Client: What stands out about this site on the chemotaxis protein CheA from Piscirickettsia?

Consultant: A phenylalanine near the end of the target chain, which the starting minibinder surrounds with side chains. All structures and outcomes here are computed, not measured.

Client: The target sequence is: MNLEQDDLPYFRGECDDLINELTQSVDLLAENPKDSDTINSMFRAIHTLKGNAKIAGSVELENLCSLIEDVLEAFRQGKLEPNQKLLQLANLSIDGLKKMLDELYELKEADSAHPKLIAALRFVVQR

The starting binder is: MVTEEDIREVVRLARRLRRAYKNSDDEEAQRRAYRAVRREALRRFGSAVADIMLALVDAAEFSDDDEDDEDLARFVRDELRRERRAA

Backbone model:
């Protein structure tokens, strides 16, 4: 892990903002599942969070971001349409991100995401 | 060694457990079905395969009920490949 005490205020501030954006975006998609601007904003937010994970040296946060990015890419390509079940999965994924970030904010290595979350993200993007 | 026939049996067990969850609101009946299916999967295929079967049941919650057996088998096959690489 590459994150140090002096990095925390910036890292926490940026990651919290990205989480808030993702959370609000799920609410917007619940009202308008085909809103491509919201889907694109979510993709950019998760891509930035993945970059922050790489800088912090957290392989586990990076891996979860990659799985979420794959789902958002499938939304963007029209291969998968957001629905109530998939938005529930998105909320669980955001909770997983928050848990990992809380560990990183304590300067601890984040554990792997829950195996059921990983399996669900992989399952919904397969053909 | 896990064969394609084993994978089909794993999918059948996953569907059995999912059907039991769908057919009963009784949490104790659901827990009994879970334990029975998990025990059978452990006995026949070992813990790695049993865990993948249970992950499939959980993952299918987030998808439509119209997945065919090949979609479910593909998930099992892919997860087994990942398990072997991680070993």
């Amino acid at each position: 892990m590459n994150l140090e005490q002096d990095d925390l205020p910036y890292f926490r501030g940026e990651c919290d903002d990205l989480i808030n954006e993702l959370t609000q975006s799920v609410d917007l998609l619940a009202e308008n599942p085909k809103d491509s601007d919201t889907i694109n904003s979510m993709f950019r937010a998760i891509h930035t969070l993945k970059g922050n994970a790489k800088i912090a040296g957290s392989v586990e946060l990076e891996n979860l971001c990659s799985l979420i990015e794959d789902v958002l890419e499938a939304f963007r390509q029209g291969k998968l349409e957001p629905n109530q079940k998939l938005l529930q999965l998105a909320n669980l994924s955001i909770d997983g991100l928050k848990k990992m970030l809380d560990e990183l904010y304590e300067l601890k290595e984040a554990d792997s995401a829950h195996p059921k979350l990983i399996a669900a993200l992989r399952f919904v993007v397969q053909r | 060694m896990v064969t394609e026939e084993d994978i089909r049996e794993v999918v059948r067990l996953a569907r059995r457990l999912r059907r039991a969850y769908k057919n009963s609101d009784d949490e104790e009946a659901q827990r009994r079905a879970y334990r029975a299916v998990r025990r059978e999967a452990l006995r026949r295929f070992g813990s790695a395969v049993a865990d993948i079967m249970l992950a499939l049941v959980d993952a299918a919650e987030f998808s439509d009920d119209d997945e065919d057996d090949e979609d479910l088998a593909r998930f099992v096959r892919d997860e087994l490949r990942r398990e072997r690489r991680a070993a």

How do they meet?

Consultant: Binder helices 3 and 4 and their connecting loop gather around target Phe123, while binder Phe62 lies against target Gln88, Leu89, Leu92 and Ala120. Every residue I mention from 85 upward is the target's; lower numbers are the binder's. The parent is the best design so far.

Client: What do F75W and E79R do?

Consultant: The design ranks far worse. In helix 4, Phe75 covers Ala119 and Phe123, and Glu79 forms a salt bridge with Arg122. The variant has no reliable pose. Extra bulk or charge repulsion could be responsible.

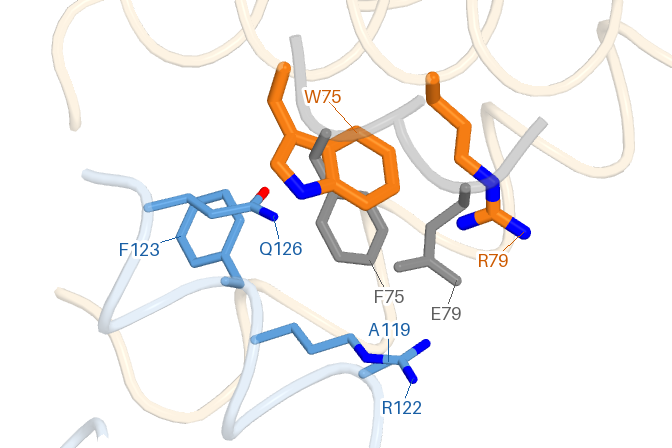
F75W and E79R near target Ala119, Arg122 and Phe123, with old side chains gray, new ones orange and target residues blue. The close-ups each come from a single predicted structure, whose polar contacts are dashed; the description keeps to bonds found in a majority of the models.

Client: And L72N with R74S?

Consultant: Far worse too, again without a trustworthy pose. Leu72 rests on Phe123, while Arg74 only grazes Gln126 and Arg127, so I suspect the polar asparagine.

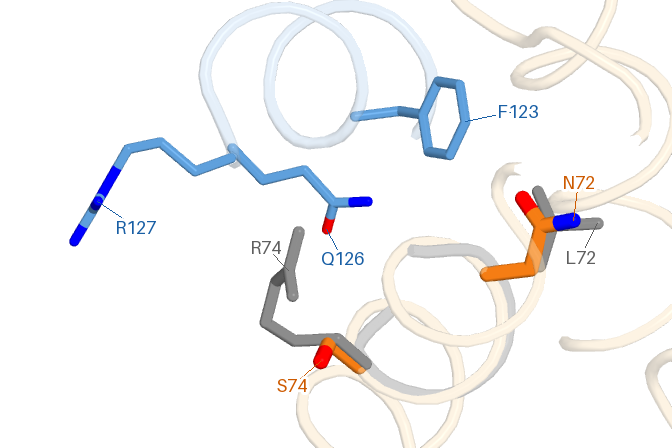
L72N and R74S, laid onto the parent's pose, near target Phe123, Gln126 and Arg127.

Client: What about D58Y?

Consultant: It ranks better and becomes the parent. Asp58 in helix 3 forms a salt bridge with Lys116; tyrosine gives that up but lies against both Lys116 and Ala120. The broad ring apparently outweighs the charge pair.

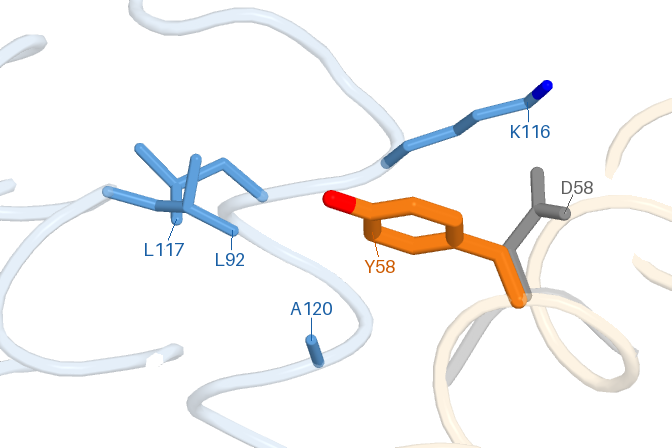
D58Y beside target Lys116 and Ala120.

Client: A60M and S63V?

Consultant: This ranks better, and both are kept. In the loop, Ser63 touches Phe123 and hydrogen-bonds to Arg127. Valine nestles against both, with a backbone hydrogen bond to Lys85. Met60, like the alanine, hardly reaches Phe123, so valine's nonpolar surface is the likelier contributor.

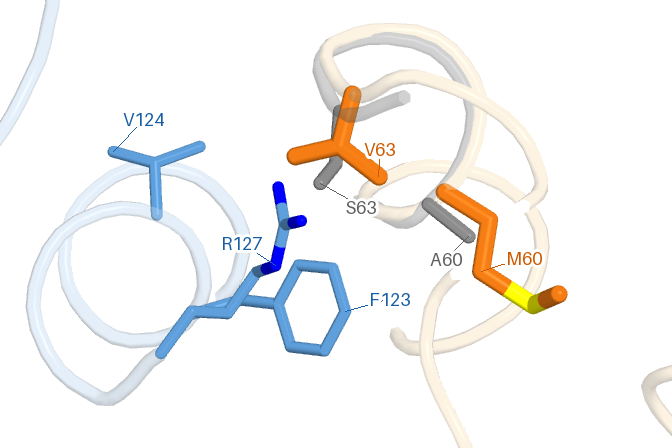
S63V and A60M near target Phe123 and Arg127.

Client: R18Y, L54A and R74Q?

Consultant: Together they rank worse. Tyr18 removes a positive charge near Lys85, Gln74 loses a faint touch on Gln126, and position 54 has no stable target contact either way. These contacts don't explain the drop.

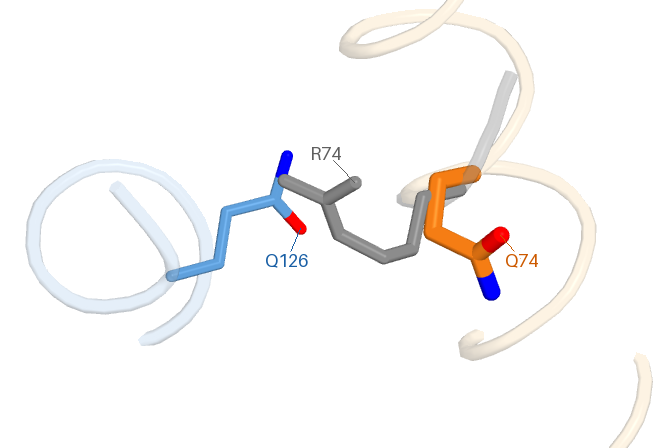
R74Q near target Gln126.

Client: D68S?

Consultant: The ranking stays about level, so the parent stands. Neither side chain at this loop position holds onto the target.

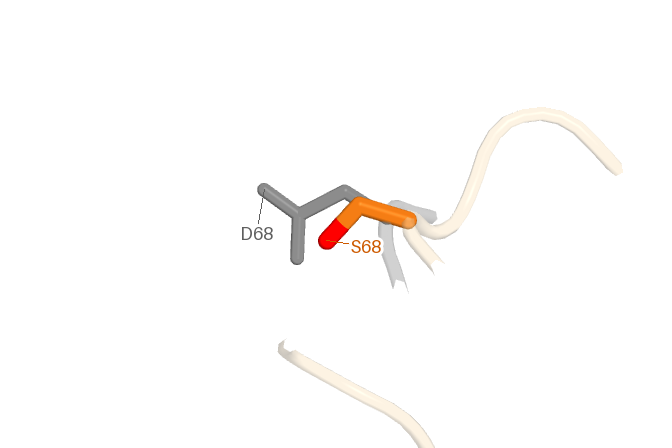
D68S, with no target residue close enough to draw.

Client: How about A55E, D71T and D78N?

Consultant: The trio ranks better and carries forward. Ala55 in helix 3 just brushes Ala119, whereas the longer glutamate reaches along Pro115, Lys116 and Ala119. Thr71 makes a backbone hydrogen bond to Gln126 that the parent's aspartate lacks, and position 78 stays peripheral. Either gain might matter.

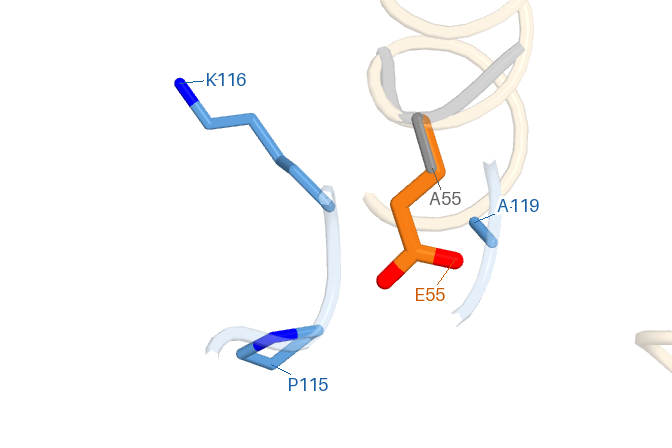
A55E beside target Pro115, Lys116 and Ala119.

Client: What does A36S do?

Consultant: It ranks about even with the parent and isn't adopted. Position 36 sits in helix 2, where neither alanine nor serine keeps any contact with the target.

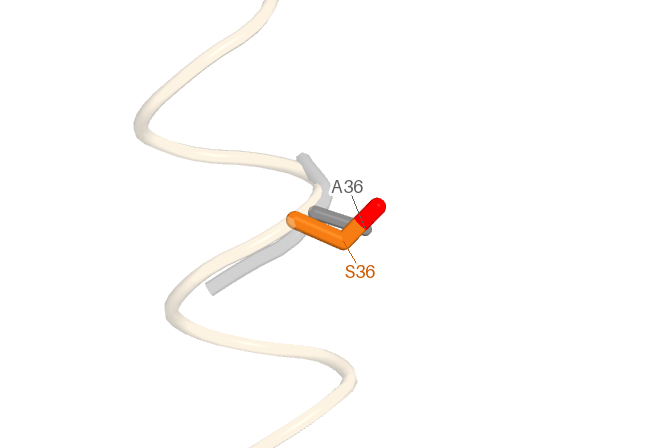
A36S, with no target residue near enough to draw.

Client: Y58D with N78Q?

Consultant: That ranks far worse. Aspartate keeps Lys116 but loses Ala120, and Glu55 slips off Pro115 and Lys116. Gln78 now lies on Gln126, and Glu61 pairs with Lys116, evidently without compensating. This fits the earlier gain from tyrosine alone.

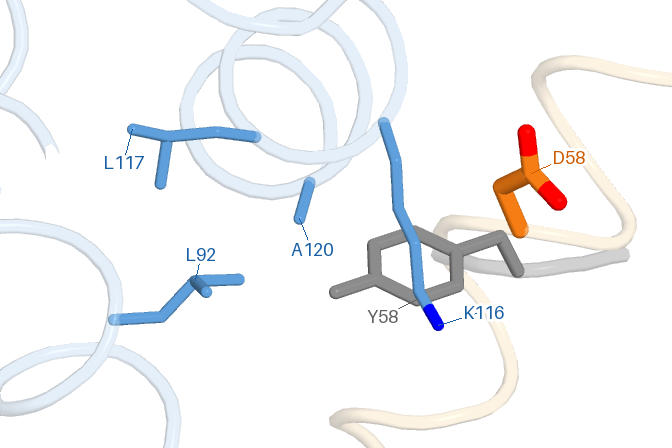
Y58D near target Leu92, Lys116 and Ala120.

Client: Y58F, V63L and F75V?

Consultant: The design ranks worse. Phe58 keeps tyrosine's contacts, but Leu63 trades Phe123 for Val124, and the smaller Val75 loses Ala119 and Gln126. Leu72 also leaves Phe123, suggesting a loosened cluster around that ring.

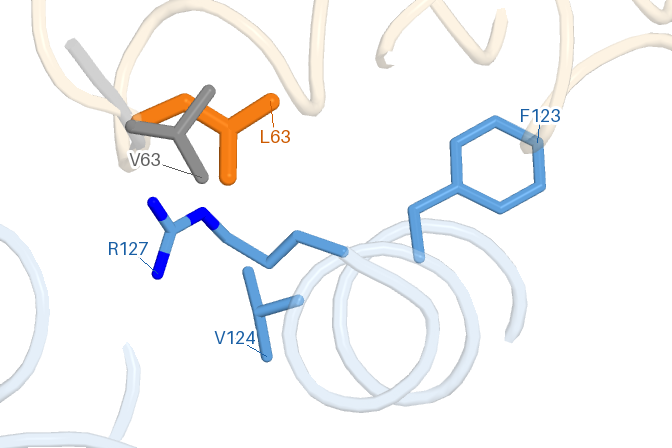
V63L near target Phe123, Val124 and Arg127.

Client: E67Y and F75L?

Consultant: Worse than the parent. In the loop, Tyr67 exchanges glutamate's salt bridge with Arg127 for hydrogen bonding to the backbone of Phe123 and Val124. Leu75 falls short of Ala119, and Val63 loses Phe123 and Lys85. Either substitution could be the cause.

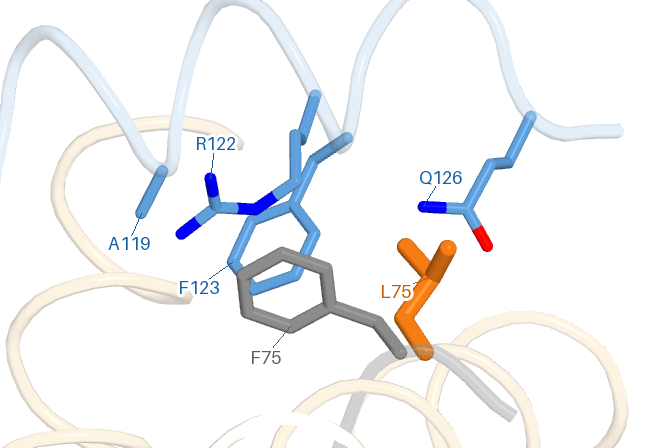
F75L near target Ala119, Phe123 and Gln126.

Client: E61Q with E67V?

Consultant: This pair ranks better and makes the new parent. Val67 gives up the Arg127 salt bridge and only skims Phe123, while Gln61 sits loosely by Lys85 and Gln88. Thr71 settles onto Phe123, and Arg18 is no longer close to the like-charged Lys85, so the benefit may be indirect.

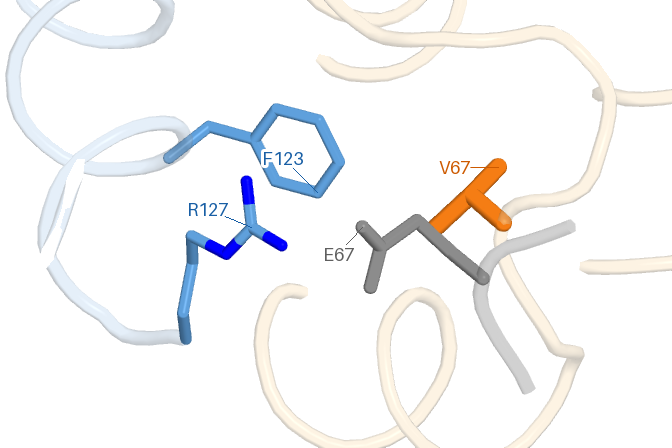
E67V near target Phe123 and Arg127.

Client: R35D and R74Q?

Consultant: They rank about the same and aren't kept. Position 35 in helix 2 makes no lasting target contact, and Gln74 still grazes Gln126. That suggests the earlier drop involving R74Q came from R18Y or L54A.

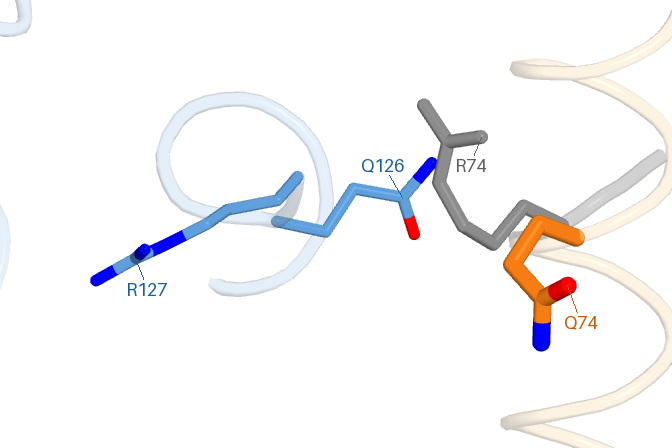
R74Q near target Gln126 and Arg127.

Client: A36S with V57A?

Consultant: The ranking hardly moves, and the parent stays. Neither position engages the target, though Thr71 loses its contact with Phe123.

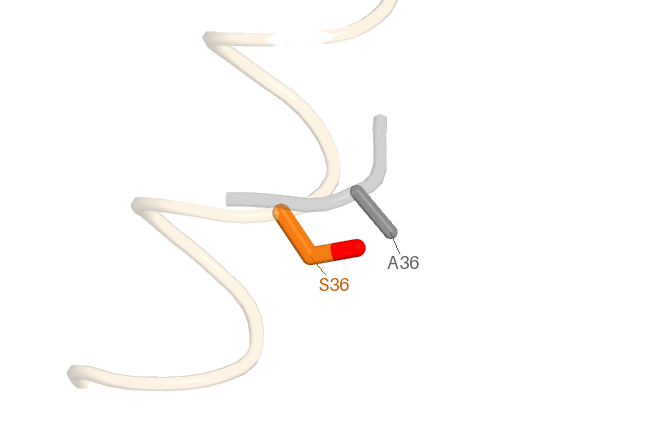
A36S, with no target residue within drawing range.

Client: F62W and R82S?

Consultant: These rank far worse. Tryptophan keeps Gln88, Leu89 and Leu92 but loses Ala120, perhaps because the larger ring seats poorly. Ser82 sheds both arginine's packing against Arg122 and their like-charge pairing, so its share is unclear.

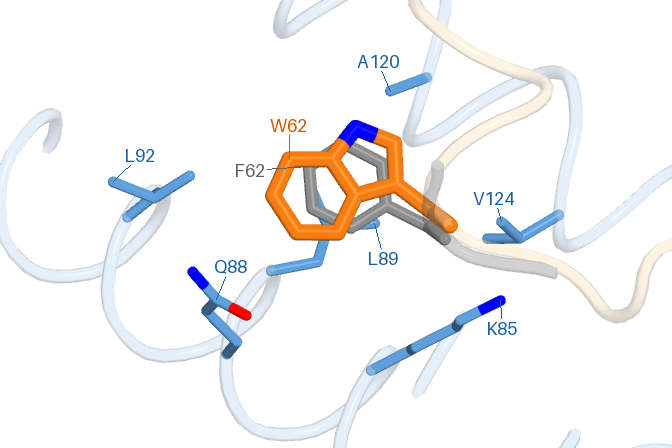
F62W among target Gln88, Leu89, Leu92 and Ala120.

Client: A59L and R74V?

Consultant: The result ranks far worse. Leu59 touches Ala120 and Phe123 as alanine does, but Leu56 comes off Phe123. Position 74 remains marginal, so leucine may be wedging helix 3 away.

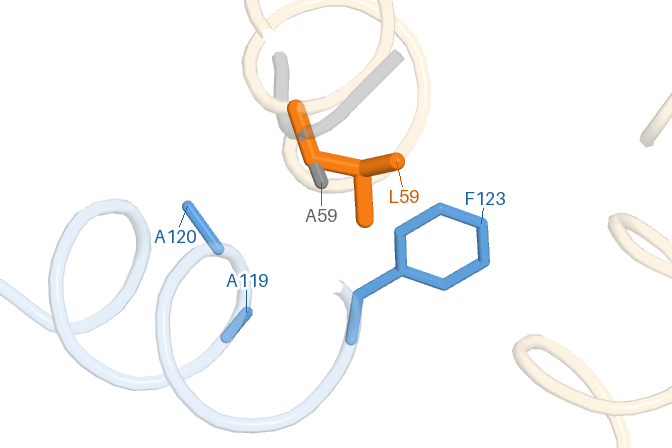
A59L beside target Ala120 and Phe123.

Client: E28D and R81E?

Consultant: They leave the ranking much as it is and are set aside. These positions, in helices 2 and 4, have no persistent target contact before or after.

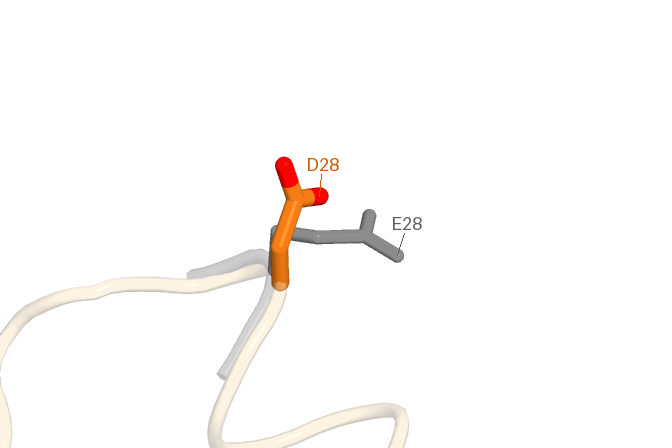
E28D, with no target residue near enough to show.

Client: F62Y with F75L?

Consultant: It ranks far worse. Tyr62 loses Gln88, and its hydroxyl may suit the leucine-lined patch poorly. Leu75 gains Arg127 but loses Ala119 and the backbone hydrogen bond to Gln126. Leu56 and Thr71 also leave Phe123. The two effects can't be separated.

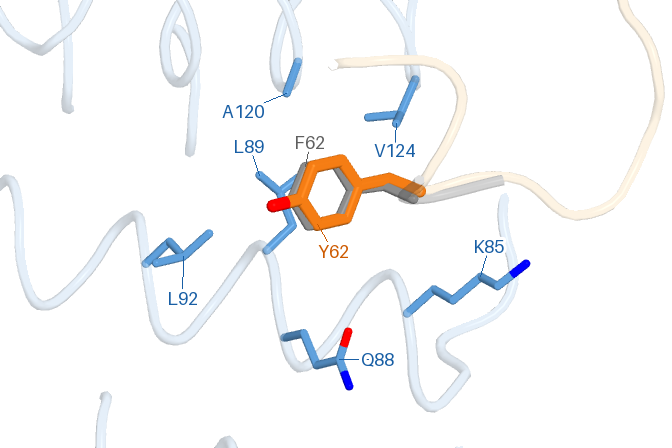
F62Y among target Gln88, Leu89, Leu92 and Ala120.

Client: A59L with T71L?

Consultant: This design also ranks far worse. Leu71 touches Phe123 and Arg127 but lacks the Gln126 hydrogen bond. Leu59 keeps its neighbours, yet Leu56 again leaves Phe123, Tyr58 loses Ala120, and the Glu79 salt bridge breaks. The repeat points to crowding at position 59.

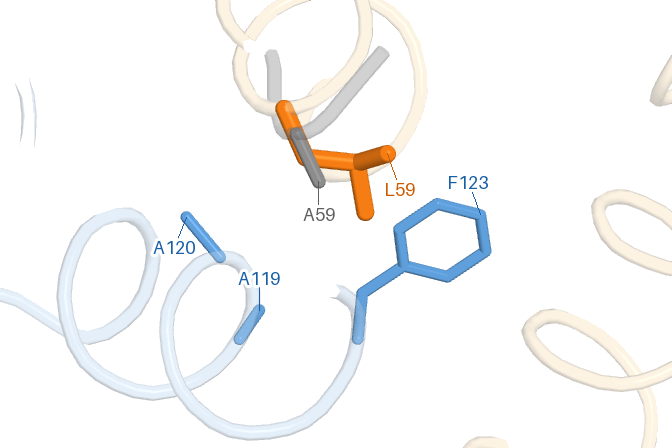
A59L near target Ala119, Ala120 and Phe123.

Client: Which design comes out best?

Consultant: The one carrying A55E, D58Y, A60M, E61Q, S63V, E67V, D71T and D78N. It ranks far better than the start, with a confidently predicted interface.

Its sequence is: MVTEEDIREVVRLARRLRRAYKNSDDEEAQRRAYRAVRREALRRFGSAVADIMLELVYAMQFVDDDVDDETLARFVRNELRRERRAA

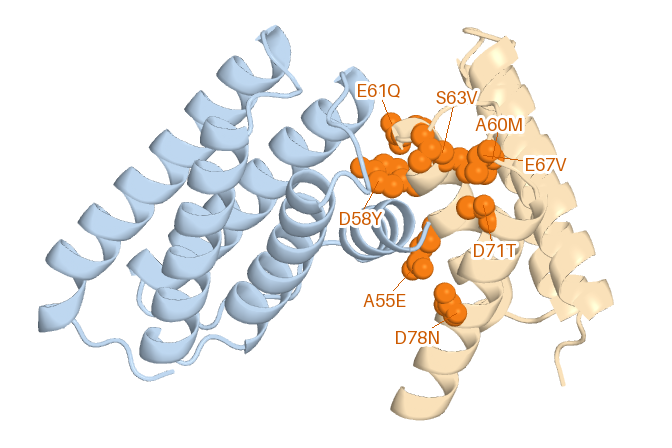
The whole final complex, target pale blue and binder pale orange, with side chains that differ from the start as orange spheres.

Client: So what does this target want from a binder?

Consultant: The predictions favor a close, largely nonpolar fit around Phe123, from Leu56, Ala59, Val63, Thr71, Leu72 and Phe75. They favor phenylalanine at 62 against Leu89 and Leu92, and tyrosine at 58 across Lys116 and Ala120, the only gain traced to a single substitution. At the edges, the best design has Glu55 along Lys116, Glu79 paired with Arg122, and backbone hydrogen bonds to Lys85 and Gln126.

They disfavor aspartate at 58 and, on evidence from combined substitutions, bulk at 59, a polar residue at 72, and replacing either Phe62 or Phe75. Salt bridges to Lys116 and Arg127 appear dispensable, so the predictions favor protecting the snug packing first.